# Mutating an antibody Fv against a HicA family toxin

The target is a HicA family addiction module toxin from an Omnitrophica bacterium, or possibly one domain of it.

Target sequence: MPPRKPPVLSGRALVKALESLGYQQVSQRGSHVKLKRRYHEGEHTLVVPLHKELDKGTLGSIINRLKKYIPEETILEALQRHK

Starting Fv, with each chain numbered sequentially: VH: DVQLQESGPSLVKPSQTLSLTCSVTGDSIRFGRWSWIRKFPGNRLEYMGYVVGFGFPDYNPSLKSRISITRDTSKNQYYLDLNSVTTEDTATYYCANLNLNYWGQGTLVTVSA VL: DIVLTQSPATLSVTPGNSVSLSCRASQSVDMAVHWYQQKSHESPRLLIKATTQLMSGIPSRFSGSGSGTDFTLSINSVETEDFGMYFCQQGYSLLPTFGGGTKLEIK

Predicted complex (target, then binder):
């Protein structure tokens, strides 16, 4: 799958994609959802705003953090499956 | 029409390893959290642990010394190995994906001499 | 571990009457409580997600309420098909836990 710079992705779609990458929604405060996943060295926490359309900078930052743990092609495939 | 199907022995002797397979059709195990859950004769449910398709398993601490959950994405299967079983491991074992609400039908495993 | 305590352990009811099942968590789990029904020889069936969200295909006589540590599953006008085990499950921690269950049986 080729990378896609400007995917149109809602916050709810990103939450579903993160769950497919092994994250678990642990709480919601207002329009923000907190997700966690265990990695070998500990827990990784993400906070996702539930906007109808995520800011490209916000999505890019989240993808960059995920790349430390998950191959980029797998991340992009998960996003595409839930777009 | 996603299906999860447990397979493996129905009788295991004490001190042996209980080994089960979950075969998944209709969805890829490359994504999601793929779990093993068991129900004891007294109707108590225990979450045993999970594996993700690309990454590490995580286990119930009570089982951590005895449990291994692995997967083979090319066969679309994932596995449970529970070492050094005793009669207290007699239970119905389910494979499941809780986030997607997928459950296998369950398989009864009896540990008896 | 987050311990979920369900009460009562057994609830006898005449069909047509309403019941409430309790699930208490040992610490706050926000709204991350899910309710399952399990009949004999069947897999668990998800009824309610995230305390209040009724799953598609589940009769509207089922409802859920609560937050934090105190959660309730309500069944209005119990039908004969409703008898069986009911479990709560928390999804707040990375490894879920289940309550001990409530057996709903005919009075």
């Amino acid at each position: 799958m080729p990378p896609r710079k400007p995917p149109v992705l809602s916050g709810r779609a990103l939450v579903k994609a993160l769950e497919s990458l092994g994250y678990q929604q642990v709480s919601q405060r207002g329009s923000h959802v907190k997700l966690k996943r265990r990695y070998h060295e500990g827990e990784h926490t993400l906070v996702v705003p539930l906007h109808k359309e995520l800011d490209k900078g916000t999505l890019g930052s989240i993808i960059n953090r995920l790349k430390k743990y998950i191959p980029e092609e797998t991340i992009l495939e998960a996003l595409q499956r839930h777009k | 029409d996603v299906q999860l199907q447990e397979s493996g022995p129905s009788l295991v002797k004490p001190s042996q390893t209980l080994s089960l397979t979950c075969s998944v059709t209709g969805d890829s195990i490359r994504f999601g959290r793929w779990s093993w859950i068991r129900k004891f004769p007294g109707n108590r449910l225990e979450y045993m642990g999970y594996v993700v398709g690309f990454g590490f398993p995580d286990y119930n601490p009570s089982l951590k010394s005895r449990i291994s959950i692995t997967r083979d994405t090319s066969k679309n299967q994932y596995y449970l190995d529970l070492n050094s079983v005793t009669t207290e491991d007699t239970a119905t074992y389910y494979c499941a994906n809780l986030n997607l609400n997928y459950w296998g039908q369950g398989t009864l495993v009896t540990v008896s001499a | 571990d987050i311990v979920l305590t369900q009460s009562p352990a057994t609830l006898s009811v005449t069909p047509g009457n309403s019941v409430s099942l309790s699930c208490r968590a040992s610490q706050s789990v926000d709204m991350a409580v899910h309710w399952y029904q399990q009949k004999s020889h069947e897999s668990p069936r998800l009824l309610i997600k995230a305390t209040t969200q009724l799953m598609s295909g589940i009769p509207s006589r089922f409802s859920g309420s609560g937050s934090g540590t105190d959660f309730t599953l309500s069944i209005n006008s119990v039908e004969t098909e409703d008898f069986g085990m009911y479990f709560c499950q928390q999804g707040y921690s990375l490894l879920p836990t289940f309550g001990g269950g409530t057996k709903l049986e005919i009075k």

All structures and binding effects described here come from prediction rather than measurement.

## Step 1: heavy R33N

Against the starting design, which is the first reference, heavy R33N is predicted to give a poorer binder. In CDR-H1, the arginine lies against target G22 and Q24 and hydrogen-bonds to Q24. Asparagine keeps only the G22 contact, and the backbone hydrogen bond to Q24 shifts from light G91 to light L94. Although polar, asparagine is probably too short to do the arginine's work. The reference stays.

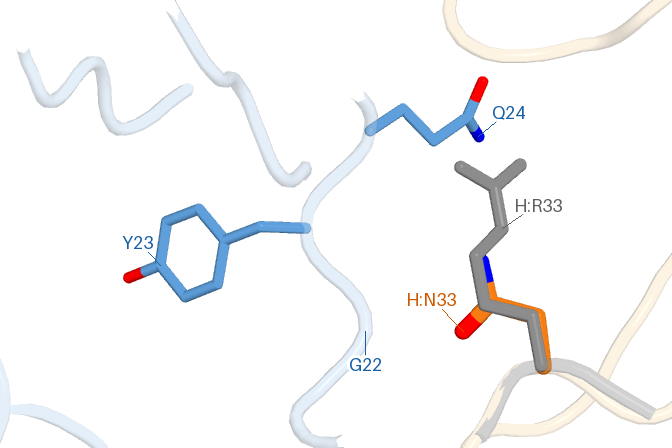
Heavy R33N beside target G22, Y23 and Q24, with the old side chain gray, the new one orange and target residues blue. Each close-up shows one of several predicted models, with close polar atoms joined by dashes; some don't hold up in repeat predictions, and the text doesn't count them.

## Step 2: light D30G

With light D30G, the complex is predicted to form much less readily. This CDR-L1 aspartate only grazes target S27 and Q28, and glycine makes no lasting contact. Heavy F54 also moves from target R37 to T74. These small changes hardly explain so large a loss, though removing a charge or loosening the loop might contribute. The aspartate is kept.

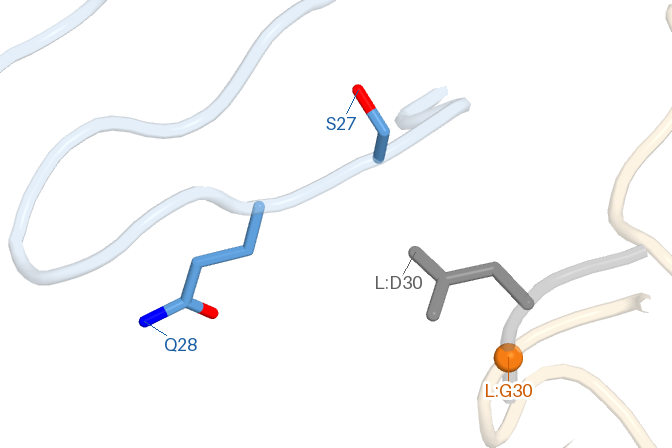
Light D30G with target S27 and Q28.

## Step 3: heavy R33A

If heavy R33A is made, the reference is expected to remain the better binder. Alanine merely brushes target E19 and G22 and has no side-chain group to bond with Q24. Heavy L98 and light L94 settle against Q24, but light G91 loses its hydrogen bond there and heavy F31 leaves target S20. Nonpolar packing apparently cannot replace a long hydrogen-bond donor, and the mutation is dropped.

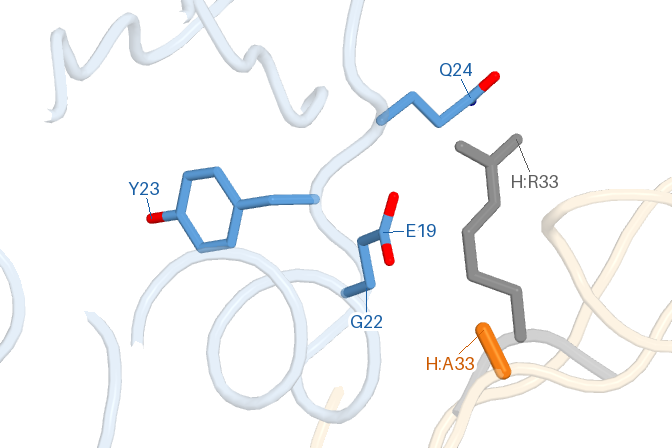
Heavy R33A with target E19, G22, Y23 and Q24.

## Step 4: heavy D27K and F31A, light D30S and G91L

Taken together, heavy D27K and F31A with light D30S and G91L seem to hurt predicted binding severely. In the reference, heavy D27 pairs with target R81, and heavy F31 nestles among the helical residues S20, L21, E77, A78 and R81. Light D30 skims target S27 and Q28, while the light G91 backbone bonds to Q24.

The variant cannot be placed reliably on the target, so its contacts are unknown. Putting lysine near an arginine and removing a well-packed ring are both plausible liabilities, but no mutation can be blamed individually. None is kept.

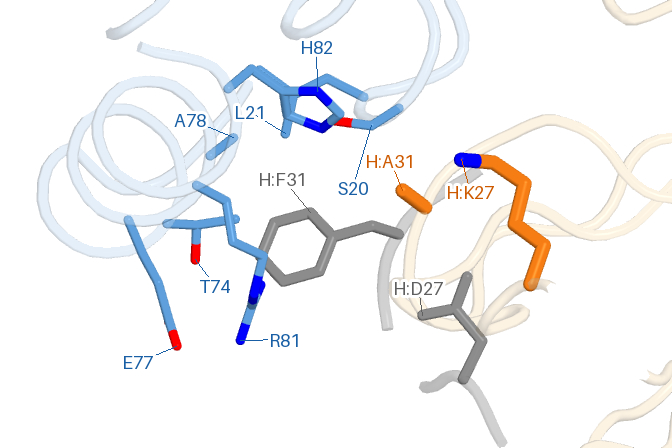
Heavy F31A and D27K with target S20, L21, T74, E77, A78, R81 and H82.

## Step 5: heavy V52L

The predicted effect of heavy V52L is to strengthen binding. In CDR-H2, valine only just reaches target G22 and R37, whereas leucine rests against G22. Heavy R33 trades its packing on G22 for a hydrogen bond to that residue's backbone, and heavy N99 meets target E19. On the other hand, heavy F54 leaves target I70 and heavy R30 approaches the like-charged R81.

Glycine leaves the target's backbone exposed, and the longer leucine probably covers it better. This variant becomes the reference.

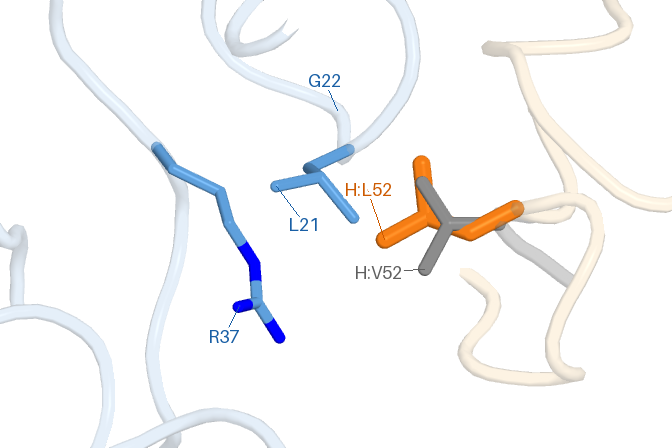
Heavy V52L with target L21, G22 and R37.

## Step 6: light Y92G

The binder with light Y92G is predicted to hold the target more tightly than the reference. In the current model, this CDR-L3 tyrosine makes only glancing contact with target Q24 and V26, as does glycine.

The differences lie elsewhere. Heavy R33 exchanges its bond to Q24 for one to the target Y23 backbone, heavy L52 reaches R37, and heavy F54 regains I70. The salt bridge from heavy D27 to R81 lapses. Removing the ring, or freeing the backbone, may let the Fv seat more comfortably. Y92G joins V52L in the reference.

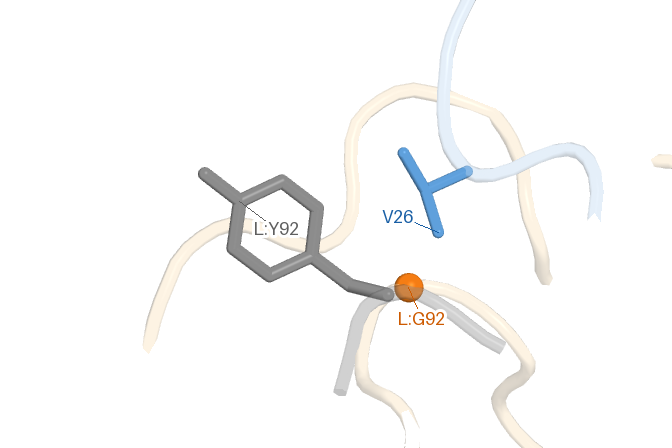
Light Y92G with target V26.

## Step 7: light L94Y

Against the reference, light L94Y is predicted to give a far poorer binder. The CDR-L3 leucine fits against target strand residues K36, R37, R38 and E43. Tyrosine retains R37 and R38 and bonds to the R38 backbone, but loses K36 and E43. Hydrogen bonds from light S93 to Q24 and heavy R33 to Y23 also disappear. A compact aliphatic group seems to suit the stems of these charged side chains better than a long, flat ring. Leucine stays.

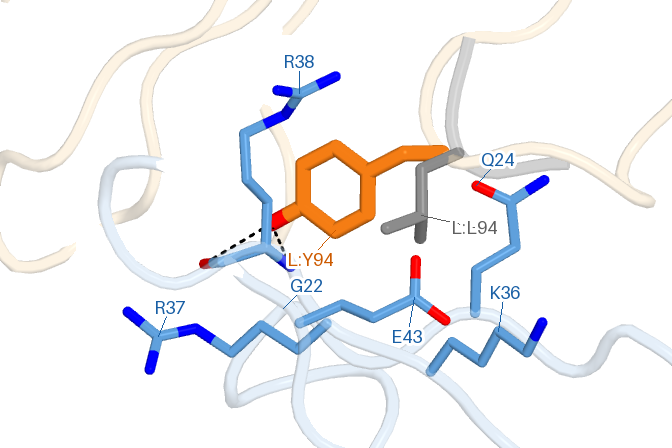
Light L94Y with target G22, Q24, K36, R37, R38 and E43.

## Step 8: heavy R33H

With heavy R33H, the modelled complex forms less readily. Arginine bonds to the backbones of target G22 and Y23. Histidine sits against G22 and keeps that bond, but misses Y23, and heavy L52 loses R37. As with asparagine and alanine, the replacement probably lacks the reach and spread of donors that arginine offers. The reference is unchanged.

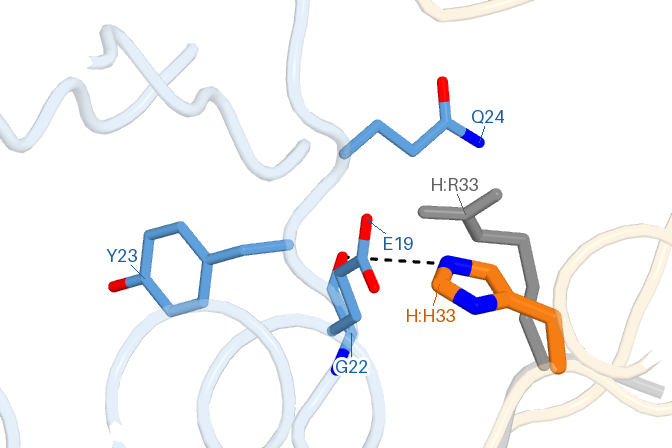
Heavy R33H with target E19, G22, Y23 and Q24.

## Step 9: heavy L52F

If heavy L52F is made, the reference is expected to be the better binder by a wide margin. Phenylalanine contacts target G22 and R37 just as leucine does. Heavy D27 regains its salt bridge to R81, while heavy R33 loses the Y23 backbone. The contacts explain little, but the rigid ring may be too bulky for this space. Leucine is retained.

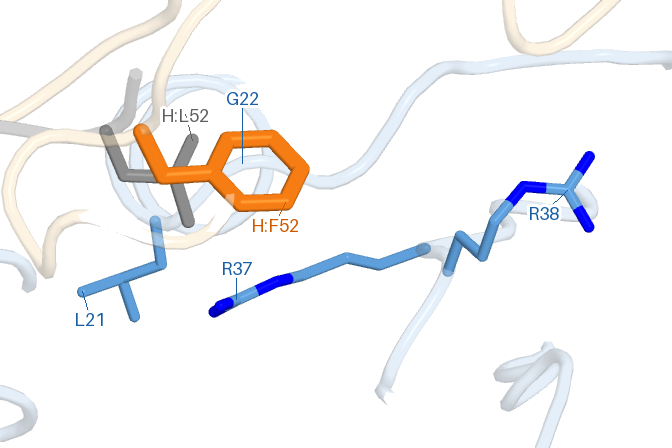
Heavy L52F with target L21, G22, R37 and R38.

## Step 10: light G92L

In the prediction, light G92L appears to hurt binding badly. Leucine packs against target V26, which glycine only skirts. However, light D30 loses its contact with S27 and its bond to the Q28 backbone, and heavy R33 loses Y23. Glycine has now outperformed both tyrosine and leucine, suggesting that room or backbone freedom matters more here than a hydrophobic contact. Glycine stays.

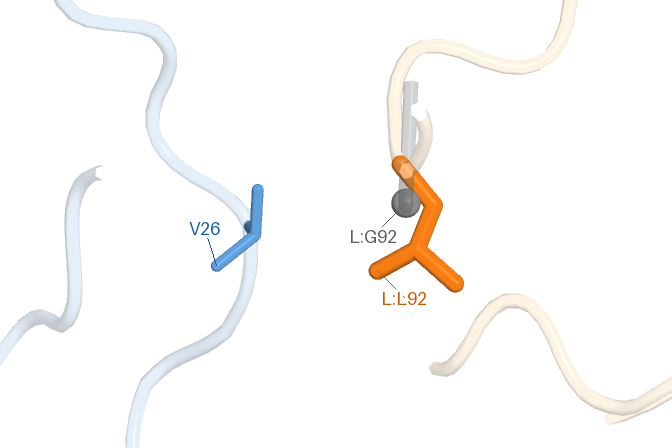
Light G92L with target V26.

## Step 11: heavy G32F, Y50E and N99F, light S93Y

The combined effect of heavy G32F, Y50E and N99F with light S93Y is a sharp weakening of predicted binding. Heavy F32 preserves the glycine's backbone bond to target S20 and adds packing there. Heavy E50 gives up the tyrosine's faint contact with R38, and heavy F99 lies against E19 as asparagine did. Light Y93 loses the serine's backbone bond to Q24 and only brushes Q24 and E43.

Among other shifts, heavy F31 leaves target T74 and heavy R33 loses Y23. The added rings may crowd the interface, but the mutations cannot be judged separately. All are discarded.

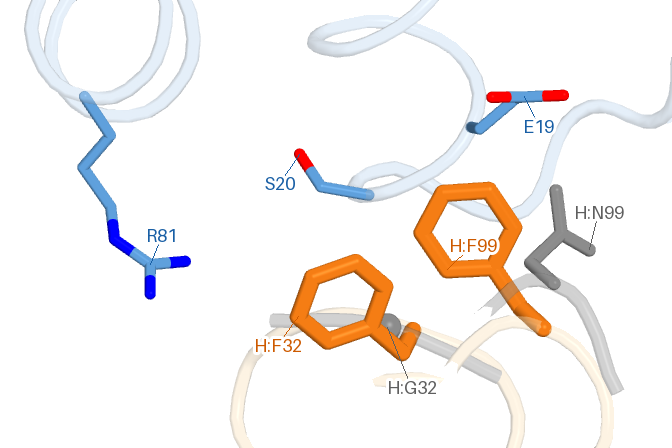
Heavy G32F and N99F with target E19, S20 and R81.

## Step 12: heavy Y50R

The binder with heavy Y50R is expected to bind far more weakly than the reference. The CDR-H2 tyrosine scarcely meets target R38. Arginine instead hydrogen-bonds to Q24, while heavy R33 loses its bond to the G22 backbone. The newcomer may disturb R33 and bring unwelcome positive charge near R38, or the tyrosine may be needed to support the binder's own loops. Tyrosine is kept.

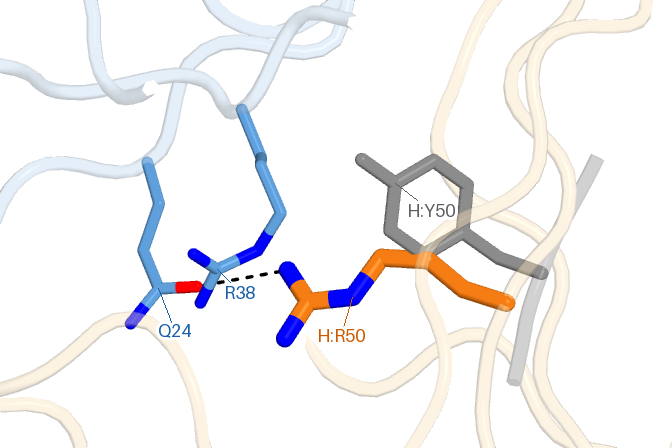
Heavy Y50R with target Q24 and R38.

## Step 13: heavy R30E

Against the reference, heavy R30E is predicted to give a weaker binder. This CDR-H1 arginine forms a salt bridge with target E77, despite lying near R81. Glutamate places a negative charge beside E77 without pairing with R81, and heavy R33 loses Y23. Turning attraction into repulsion is the likely cost, and arginine remains.

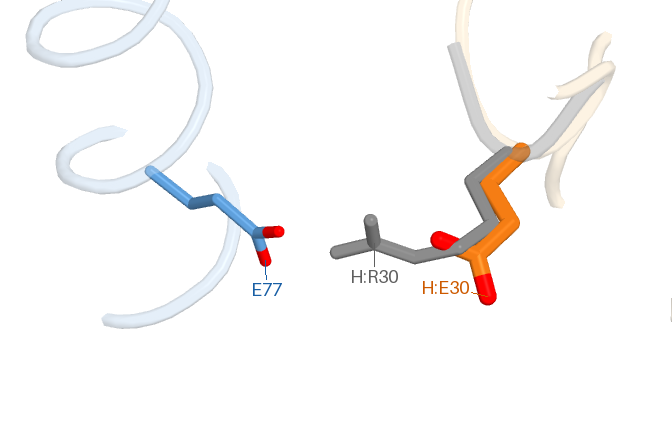
Heavy R30E with target E77.

## Step 14: heavy L52V

With the reversion heavy L52V, the complex is predicted to form less readily. Valine here contacts target G22 and R37, as leucine does. Heavy R33 returns to packing on G22 and bonding to Q24, and releases Y23. Together with the earlier valine and phenylalanine comparisons, this suggests that leucine has the best size and shape of those tried. It stays in the reference.

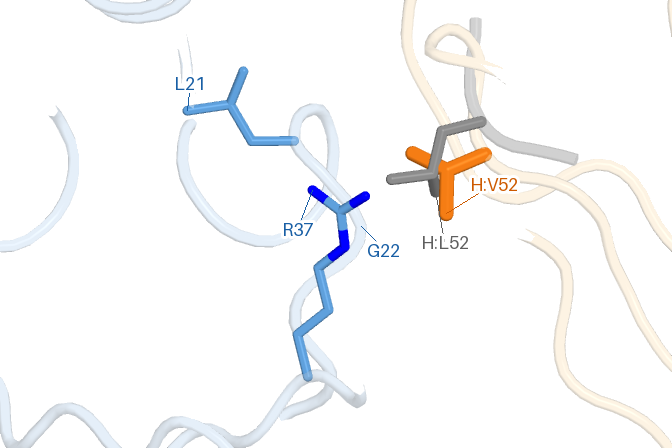
Heavy L52V with target L21, G22 and R37.

## Step 15: heavy F54D, light A32V, A50G and G91N

If heavy F54D and light A32V, A50G and G91N are made together, the variant is predicted to outperform the reference. In CDR-H2, heavy F54 lies against target L21, I70 and T74, and aspartate exchanges that packing for a salt bridge with R37. Light V32 brushes the strand from Q25 to Q28, where alanine grazed only V26. Light position 50 makes no lasting contact in either form. Light N91 packs against Q24 in place of the glycine's backbone bond.

Heavy D27 recovers R81, heavy F56 gains H40, and heavy R33 switches from Y23 to Q24, so the Y23 bond is evidently dispensable. Light D30 gives up its earlier contacts with S27 and Q28. The new charge pair is an attractive explanation, but no variant isolates it. All four mutations are carried forward.

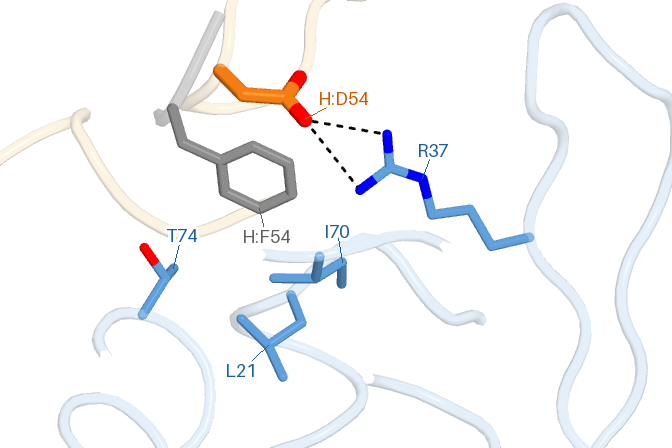
Heavy F54D with target L21, R37, I70 and T74.

## The resulting design

The best design carries heavy V52L and F54D with light A32V, A50G, G91N and Y92G. It is predicted to bind far better than the start, with a confidently modelled interface.

Final sequence: VH: DVQLQESGPSLVKPSQTLSLTCSVTGDSIRFGRWSWIRKFPGNRLEYMGYVLGDGFPDYNPSLKSRISITRDTSKNQYYLDLNSVTTEDTATYYCANLNLNYWGQGTLVTVSA VL: DIVLTQSPATLSVTPGNSVSLSCRASQSVDMVVHWYQQKSHESPRLLIKGTTQLMSGIPSRFSGSGSGTDFTLSINSVETEDFGMYFCQQNGSLLPTFGGGTKLEIK

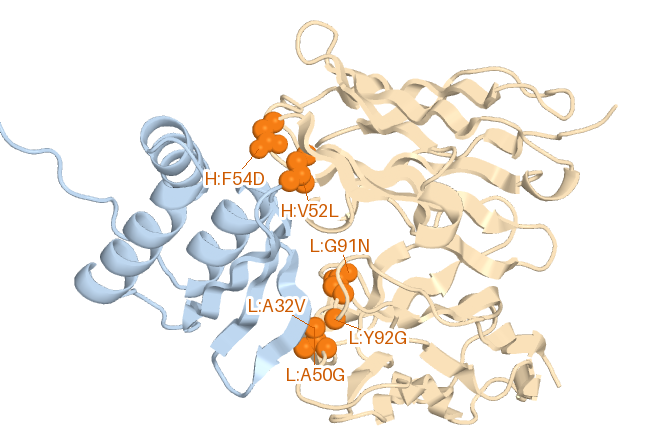
The final complex, with the target pale blue, the binder pale orange and side chains that differ from the start as orange spheres.

## What the predictions favor

On the target's helices, the models favor an aromatic heavy F31 against S20, L21, T74, E77, A78 and R81, with the heavy G32 backbone bonded to S20. Complementary charges flank the ring: heavy R30 faces E77 and heavy D27 faces R81. Of these positions, only R30 is tested alone.

Around target G22 and Q24, they favor a long hydrogen-bond donor, heavy R33, and a medium aliphatic side chain, heavy L52. Heavy N99 and light N91 also meet Q24.

The basic strands are matched by acidic residues, with heavy D54 pairing with target R37, heavy D58 with R38 and light D30 with R29. Light L94 packs against R38 and E43, and heavy F56 covers R38, Y39 and H40.

The predictions argue against shortening heavy R33, reversing the charge of heavy R30, putting arginine at heavy 50 or stripping light D30 to glycine. They also disfavor rings at heavy 52 and light 94, and bulk at light 92. A new contact at the mutated position often accompanies weaker predicted binding, so each side chain is best judged along with its effect on its neighbors.